User: Two sequences to start from.
Target, the DUF3347 domain-containing protein from Flavobacterium: MKFLYTLSFSILSLTLTAQTTEDNSSKKAVEESTYEKDFEQLKELHIAYENSEDRVKHLKLMDDFYDKIKELRKMRDAIGNDVNATLEWIKNNLDKTQFTSYEEAKKEWDNIQTVGMTSFMKNQEYFNFMQKCLLKYGPDILRKVMEEAIPNPYTDF
Starting binder, a 76-residue minibinder: MRREYRRLIVRIIDLKQLISYKQKQFAKAADSGGPSDDDVDEFIAAEAIIDAAIEELERELEEADEAEDDDDDDDD

The predicted pose of the binder on its target:
Amino acid sequence: MKFLYTLSFSILSLTLTAQTTEDNSSKKAVEESTYEKDFEQLKELHIAYENSEDRVKHLKLMDDFYDKIKELRKMRDAIGNDVNATLEWIKNNLDKTQFTSYEEAKKEWDNIQTVGMTSFMKNQEYFNFMQKCLLKYGPDILRKVMEEAIPNPYTDF
Amino acid sequence: MRREYRRLIVRIIDLKQLISYKQKQFAKAADSGGPSDDDVDEFIAAEAIIDAAIEELERELEEADEAEDDDDDDDD
């Protein structure tokens, strides 16, 4: 029962020694200050990333590619989020797309990968900080950042 | 509804891109004398957390599918 005897700074319980005000309050204040600061920094980097020139180009190319998949719902039902299965689905379902051949789709896909890598490499500050936040706070911080960065339905967007 | 769907897919693609890039960084480091043990441990932990985030987004997509797709898979 060492935690019950510890009124020190290392309290992990929410009983009396979780009420060790300096350690618990100090830890919570530091973590909340650090969390809030990291959250705002991640959000600023995320917004800057999404508005960066190579990212906008990358997203445009992806939108154009997916717009050529007329039956996008059927592709989603078949492959879910397995992005690597995209070209194989197109190969077997070419009549459900606007691509004239598998080779056309593959060429566009390869170009998207090239532009995406360029965008990714130019935004290493964002991705490195995102990885640090995920390690420090878990995946929930990223979900919350993306939700706050998504336009409000009532904005002029 | 279609735009919300694309937004989830874009989030998943971003996370998969990060994993793929980190794997390529490790291959490059191996050619240049290798990553440190601490770098390897950090990458493994990061990959696990990123995979968990992907799995959470995948579960959200599947829950949306099950809610919409009630009559196609059960009755057909």
């Amino acid at each position: 029962m060492k935690f019950l005897y510890t009124l020190s700074f290392s309290i992990l319980s929410l009983t009396l020694t979780a009420q060790t005000t300096e350690d618990n309050s100090s830890k919570k204040a530091v973590e909340e200050s650090t969390y809030e600061k990291d959250f705002e920094q991640l959000k600023e980097l995320h917004i800057a990333y999404e508005n960066s020139e190579d990212r906008v180009k990358h997203l445009k190319l992806m939108d154009d590619f997916y717009d050529k998949i007329k039956e996008l719902r059927k592709m989603r039902d078949a492959i879910g989020n397995d992005v690597n299965a995209t070209l194989e689905w197109i190969k077997n379902n070419l009549d459900k797309t606007q691509f004239t051949s598998y080779e056309e789709a593959k060429k566009e896909w390869d170009n998207i990968q090239t532009v995406g890598m360029t965008s990714f490499m130019k935004n290493q500050e964002y991705f490195n900080f995102m990885q640090k936040c995920l390690l420090k706070y878990g995946p929930d911080i990223l979900r919350k950042v993306m939700e706050e960065a998504i336009p409000n339905p009532y904005t002029d967007f | 509804m279609r735009r919300e769907y694309r937004r989830l897919i874009v989030r998943i693609i971003d996370l998969k891109q990060l994993i793929s890039y980190k794997q390529k960084q490790f291959a490059k480091a191996a050619d240049s004398g290798g990553p440190s043990d601490d770098d390897v441990d950090e990458f493994i932990a990061a990959e696990a957390i990123i995979d968990a985030a992907i799995e959470e987004l995948e579960r959200e997509l599947e829950e949306a599918d099950e809610a919409e797709d009630d009559d196609d898979d059960d009755d057909d």
Where does the binder sit?

Reply: Two binder helices lie against a mostly helical target surface. Its center is greasy: target residues L59, M62, V83, F120, F127, M130, L134, P139, L142 and M146. Charges ring it, with acids D63 and D67, and bases R55, R73 and R76. Binder helix 1 supplies most of the contacts, including I9, I13, L15 and L18 on greasy surface and D14 paired with target R55. Helix 2 adds I49 on target L134 and the acids D65 and E68 facing target R76 and R73. Nobody has measured these affinities: every structure and every binding label here is a computed prediction.

User: The first step combines L18W, E58L and E68Y. L18 is on helix 1, the other two on helix 2. What happens?

Reply: Predicted binding is about unchanged, so the starting design remains the current lead. L18 rests on target F120; W18 reaches F120, F127 and M130. Against that, E58 gives up its hydrogen bond to target N81, and E68 its salt bridge with target R73. A plausible reading is that added aromatic contact offsets lost polar contact, though the pose also shifts.

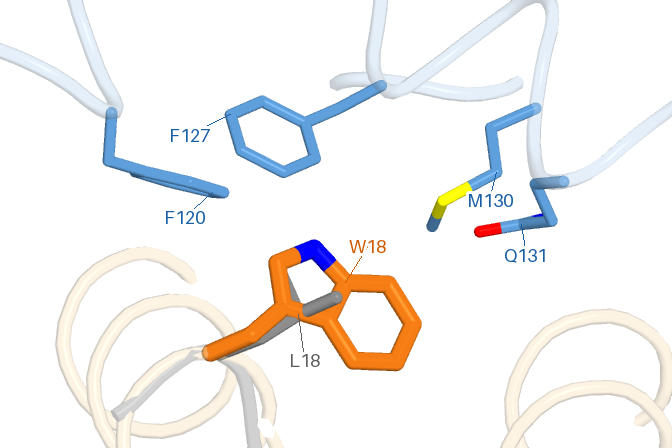
L18W beside target residues F120, F127, M130 and Q131, with the old side chain gray, the new one orange and the target blue. Here and below, any dashes link polar atoms that lie close in one sampled model; the description keeps to bonds found in a majority of the models.

User: Next come I12H on helix 1 and I49T plus I50W on helix 2. How does that trio do?

Reply: It is computed to be neither favorable nor unfavorable, and the current lead stays. H12 still lies against target N81, as I12 does. T49 loses the contact I49 makes with target L134, while W50 gains L134 and M130. The large tryptophan may make up for the smaller, more polar threonine, but the binder settles in a different pose, so position-by-position comparison is loose.

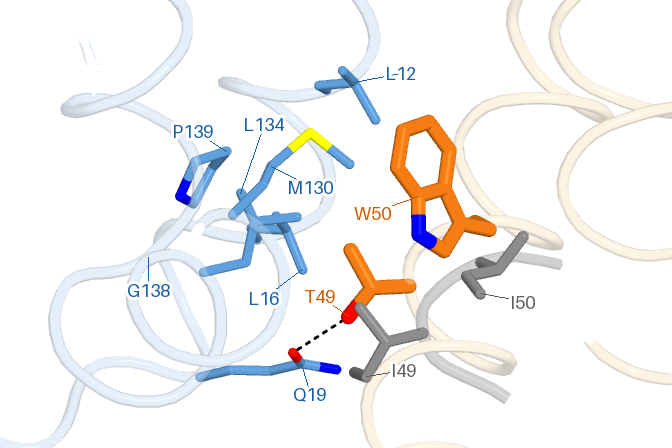
I49T and I50W, with target residues L12, L16, Q19, M130, L134, G138 and P139.

User: Now Y5I and K16S on helix 1, with E58L on helix 2?

Reply: This is a far poorer predicted binder, and it is set aside. In the current lead, Y5 lies on target R76, the K16 side chain hydrogen-bonds to the backbone of target N81, and E58 bonds to N81 as well. The variant has no pose reliable enough to read, so the reason is inferred: short S16 probably can't reach as lysine does. L58 also appears in the first step without such a drop, so it is a less likely sole culprit.

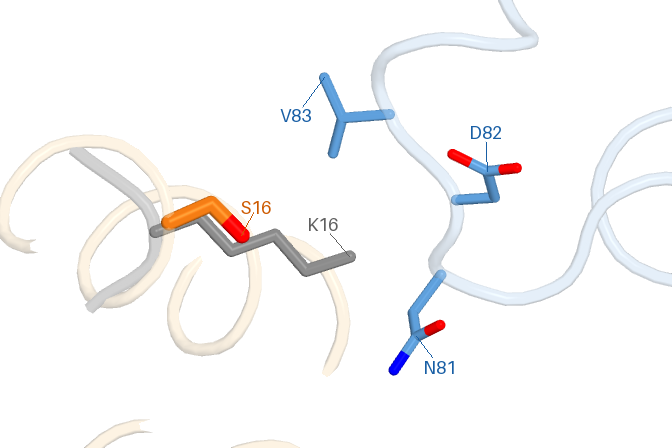
K16S laid onto the earlier design's pose, near target residues N81, D82 and V83.

User: What about R11L alone, in the middle of helix 1?

Reply: Predicted binding is weaker, and the current lead holds. R11 lies along target M146. Leucine is greasy too, so that one contact doesn't explain the loss, and the variant's own pose is too uncertain to help. What leucine clearly lacks is arginine's length and positive charge.

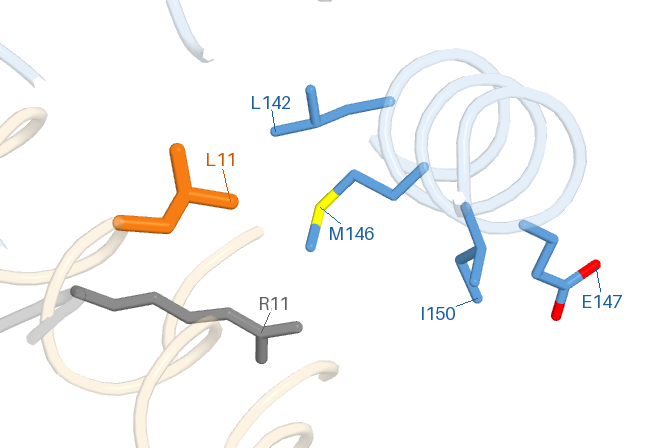
R11L, with target residues L142, M146, E147 and I150.

User: The same position changes again in R11E+K16Y+E42K. Does this substitution set help?

Reply: No, it is computed to be strongly unfavorable, and it isn't carried forward. R11 becomes an acid, and K16 becomes a tyrosine in place of the lysine that bonds to the backbone of target N81. E42, on helix 2, has no steady target contact to lose. Losing the positive charges at 11 and 16 may matter, but the trio can't be split, and its modelled pose is unreliable.

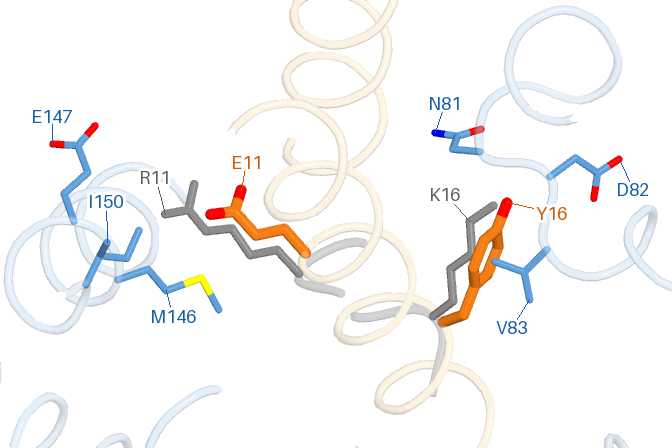
K16Y and R11E laid onto the earlier design's pose, near target residues N81, D82, V83, M146, E147 and I150.

User: And R11D by itself?

Reply: It is a poorer predicted binder, so the current lead is unchanged. Aspartate is short and negative where arginine is long and positive, and it probably can't cover target M146 as R11 does. No dependable pose shows where D11 ends up. Taken alone, neither a greasy nor an acidic replacement is tolerated here by the predictions.

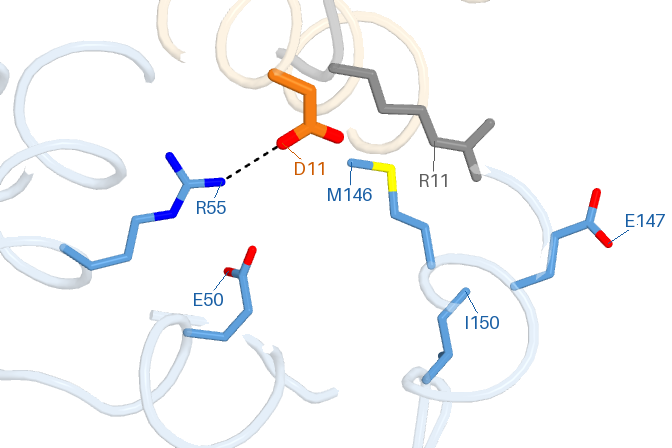
R11D, with target residues E50, R55, M146, E147 and I150.

User: Next is I54T, on helix 2.

Reply: Predicted binding hardly moves, and the current lead stays. Neither I54 nor T54 has a steady contact with the target, which fits the flat result. The pose shifts a little: binder D69 gains a salt bridge with target R73, while L15 loses target L142.

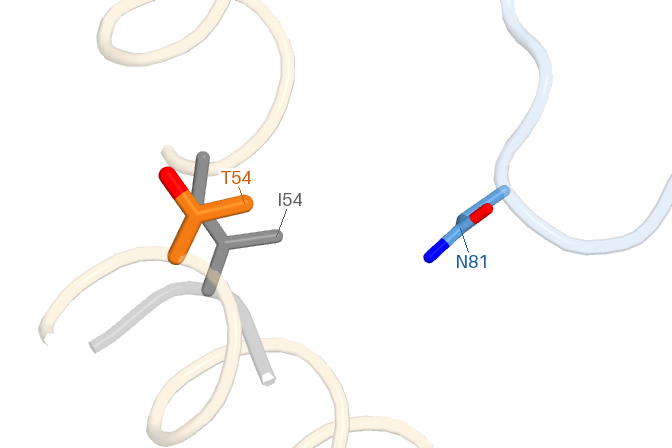
I54T, with target residue N81.

User: E68D keeps the charge but shortens the side chain near the end of helix 2. What does it do?

Reply: The result is level with the current lead, which is kept. E68 forms a salt bridge with target R73. D68 instead hydrogen-bonds to R73 through its backbone, and neighboring D69 picks up a salt bridge with the same arginine. One acid seems to stand in for the other.

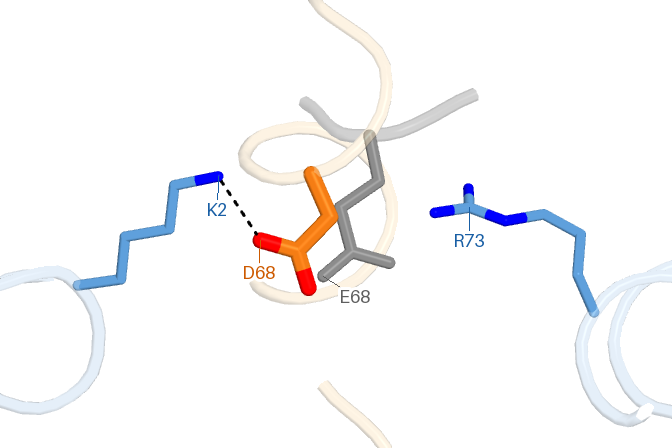
E68D, the old binder laid onto the new pose, with target residues K2 and R73.

User: L61N puts a polar side chain on helix 2, where leucine only grazes target R76. How does it fare?

Reply: Predicted binding is stronger, and L61N becomes the current lead. N61 hydrogen-bonds to target R76 and N81, and its backbone also bonds to R76. An amide probably suits these polar neighbors better than a greasy side chain. The pose shifts as well, with binder D65 and D69 each gaining a salt bridge with target R73.

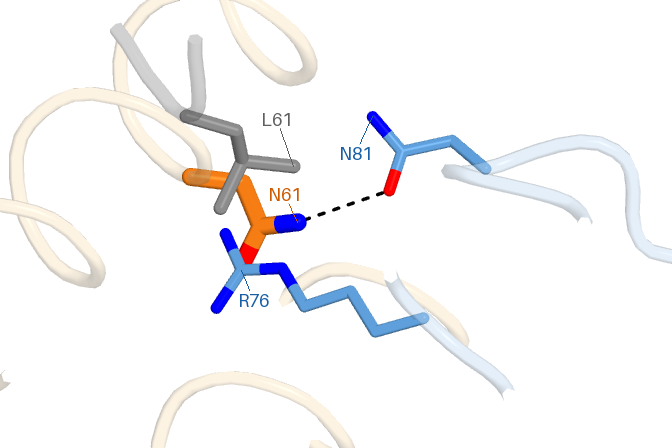
L61N, with target residues R76 and N81.

User: From that lead, D14L and K22H on helix 1 are joined by D69E in the loop after helix 2.

Reply: This one is a far poorer predicted binder and is dropped. D14 has a salt bridge with target R55, a hydrogen bond to Y49 and contact with F127. Leucine can't make that charge pair, a likely part of the loss. K22 only brushes target N128 and Q131, and D69 pairs with R73. With three changes and no trustworthy pose, the blame can't be assigned.

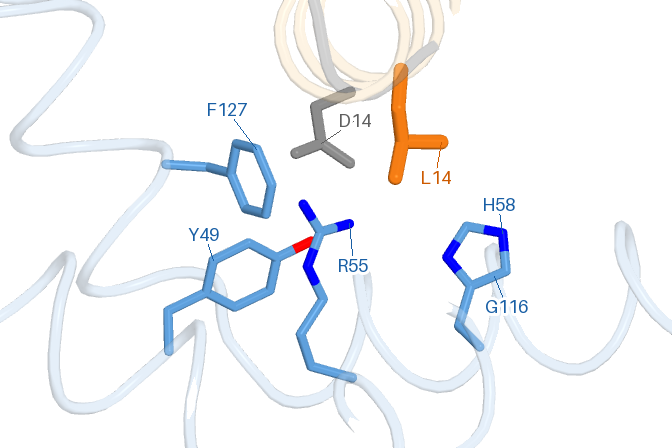
D14L laid onto the earlier design's pose, with target residues Y49, R55, H58, G116 and F127.

User: Then V10I+R11E on helix 1, plus A46K on helix 2?

Reply: The set is computed to be highly unfavorable, and the current lead remains. R11 now forms a salt bridge with target E50 besides touching M146. Glutamate would put a negative charge near E50, a probable source of trouble. V10 sits on target L59 and M62, and A46 on Q131; how their replacements sit is unclear, so their share is unknown.

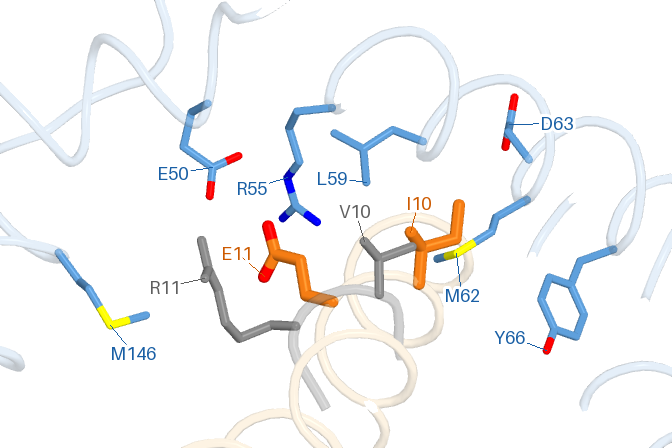
V10I and R11E, with target residues E50, R55, L59, M62, D63, Y66 and M146.

User: Next, I12A and D14E on helix 1, with E56D on helix 2.

Reply: Predicted binding is weaker, so nothing carries over. E14 keeps the salt bridge with target R55 and gains a hydrogen bond to H58, but loses Y49 and F127. A12 no longer touches target N81, and D56 gives up E56's salt bridge with R143 and its contact with P139. The smaller side chains at 12 and 56 probably reach less, but the whole pose differs, and no single change can be blamed.

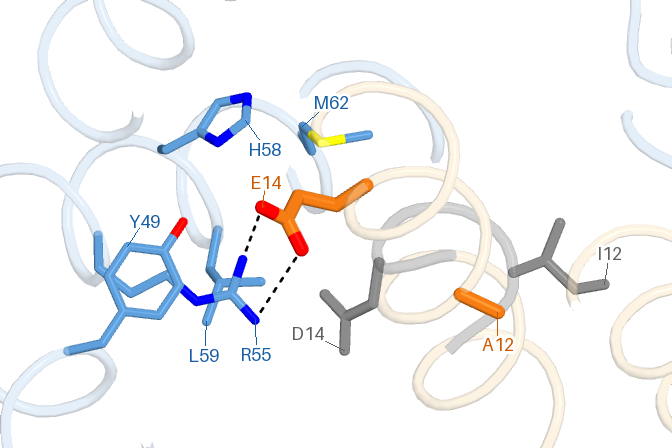
D14E and I12A, the old binder laid onto the new pose, with target residues Y49, R55, H58, L59 and M62.

User: Does I9T, on helix 1, change much?

Reply: Very little: the prediction is about even, and the current lead stays. I9 lies on target N81 and V83, whereas T9 only grazes V83 and Y66. Elsewhere, binder R6 gains a hydrogen bond to the backbone of target D63, while R2 loses contacts around I69, K70 and L72. These gains and losses don't clearly explain the even result.

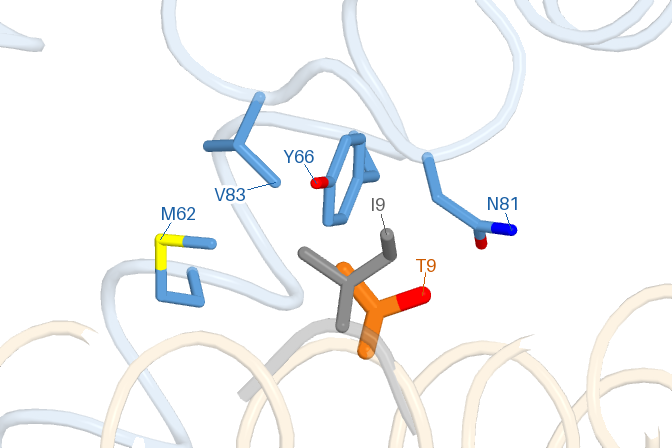
I9T, with target residues M62, Y66, N81 and V83.

User: Now R7K on helix 1 with E58Q and D65A on helix 2.

Reply: It is a much poorer predicted binder, and it goes no further. D65 forms salt bridges with target R73 and R76, and alanine has no charge to replace them, which is the likeliest reason. R7 barely meets target P151, and E58 lies on N81. The three changes aren't separated, and the variant's pose is not reliable.

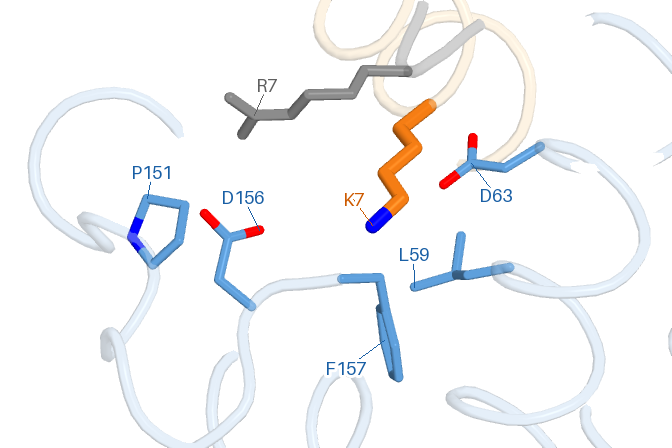
R7K laid onto the earlier design's pose, with target residues L59, D63, P151, D156 and F157.

User: V10A trims helix 1, while A46T and E58K alter helix 2. What is the outcome?

Reply: The trio is computed to be favorable and becomes the current lead. T46 adds a hydrogen bond to target Q131 while keeping the contact A46 has, a gain its hydroxyl makes possible. K58 stays on target N81, as E58 does. A10 touches L59 and M62 more lightly than V10. Binder I12 now reaches target V83 and A52 reaches P139, while D69 loses R73. The credit belongs to the set.

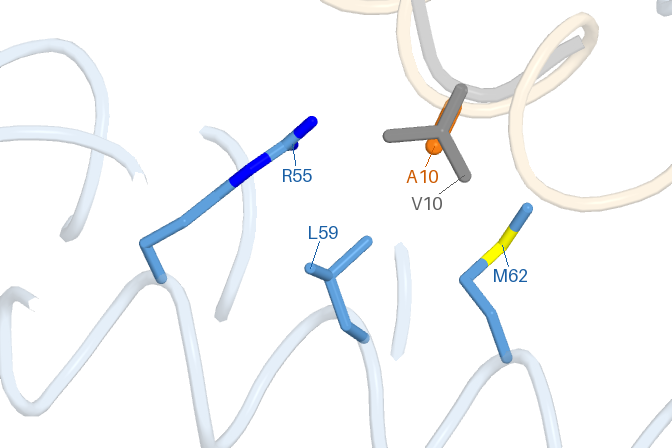
V10A, with target residues R55, L59 and M62.

User: On top of that, R6V and Q17W on helix 1, with A53I on helix 2?

Reply: Predicted binding is stronger again, and this design takes over as the current lead. R6 has salt bridges with target D63 and D67; V6 trades them for contact with M62, D63, Y66 and F157, while binder R2 takes up a salt bridge with D63. Q17 touches only target F120, but W17 spreads over H58, Q113, G116, M117 and F120. I53 adds L134 and L142 to A53's contact with P139. More greasy contact is the probable reason, shared among the three.

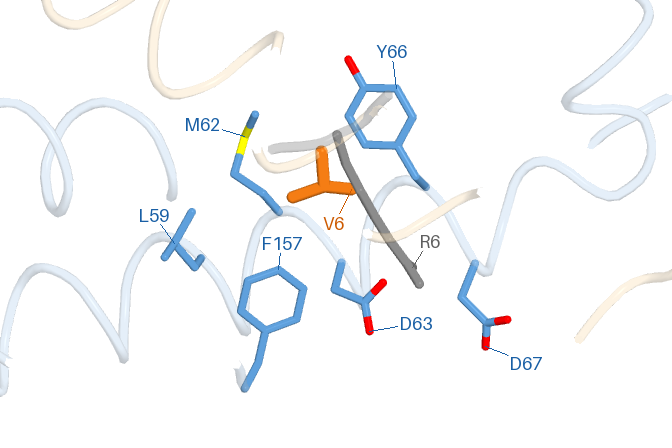
R6V, with target residues L59, M62, D63, Y66, D67 and F157.

User: E42D, A52E and E56D all fall on helix 2. Do they matter?

Reply: Not noticeably: predicted binding is about the same, and the current lead is retained. D42 stays on target L135, as E42 does. E52 gains contact with P139, and D56 loses only a faint touch on R143. Elsewhere binder L57 gains target M146 and I49 loses L135. Small changes in both directions fit a flat result.

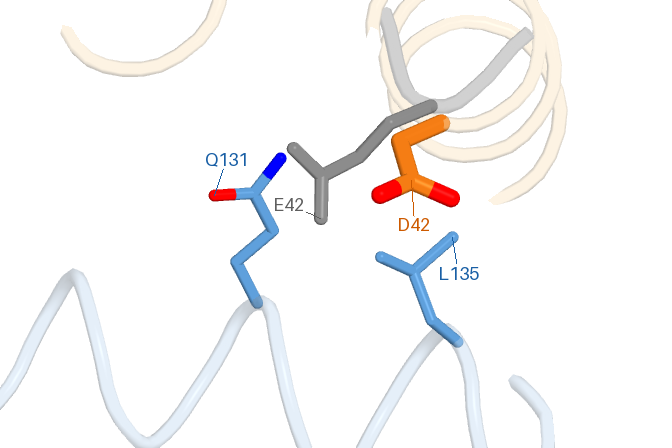
E42D, with target residues Q131 and L135.

User: And I12L, a swap between two greasy side chains of equal size on helix 1?

Reply: It is a far poorer predicted binder, and the current lead stands. I12 lies on target V83, while L12 lies on M146 in a different pose. Size and polarity barely change, so simple chemistry doesn't account for so large a drop. The branching differs, and the position appears sensitive to shape.

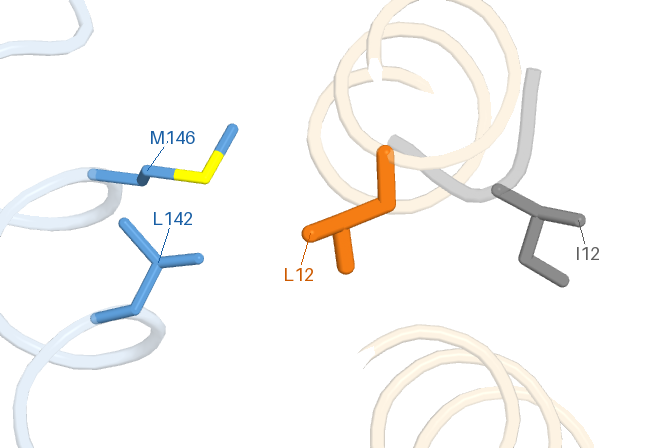
I12L, the old binder laid onto the new pose, with target residues L142 and M146.

User: Which design comes out best overall?

Reply: The one carrying L61N, V10A+A46T+E58K and R6V+Q17W+A53I. It is a far better predicted binder than the starting design, with a confident modelled interface.
Best design: MRREYVRLIARIIDLKWLISYKQKQFAKAADSGGPSDDDVDEFIATEAIIDAIIEELKRENEEADEAEDDDDDDDD

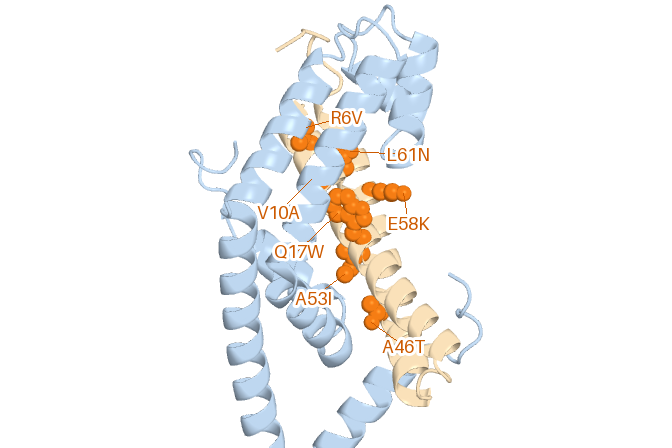
The whole final complex, target pale blue and binder pale orange, with side chains that differ from the start as orange spheres.

User: So what does this target want from a binder?

Reply: The predictions favor a broad greasy face edged with well-placed charges. On helix 1, W17 covers target F120, M117 and H58, L18 adds F120 and F127, and V6 sits by M62, Y66 and F157. On helix 2, I49 and I53 cover L134, P139 and L142. The support for W17, V6 and I53 comes from one combined step, so their separate worth is unknown.

Around that face, position 11 favors a long, positive side chain: leucine and aspartate each weaken predicted binding alone, and glutamate appears only in sets that fare far worse. Position 14 favors an acid facing target R55, and position 65 an acid facing R73 and R76, though both rest on combined steps. K16 is best left as lysine, with the same caution. T46 suits target Q131. Asparagine at 61 helps when introduced alone, although its own contacts are no longer among the steady ones in the final model.

Position 12 favors isoleucine: leucine alone is strongly unfavorable, alanine appears in a weaker set, and histidine in a neutral one. Positions 9, 54 and 68 tolerate the single substitutions tried, so they offer less to gain. The things to avoid are removing charges that face opposite charges on the target, and assuming that a similar side chain will keep the same pose.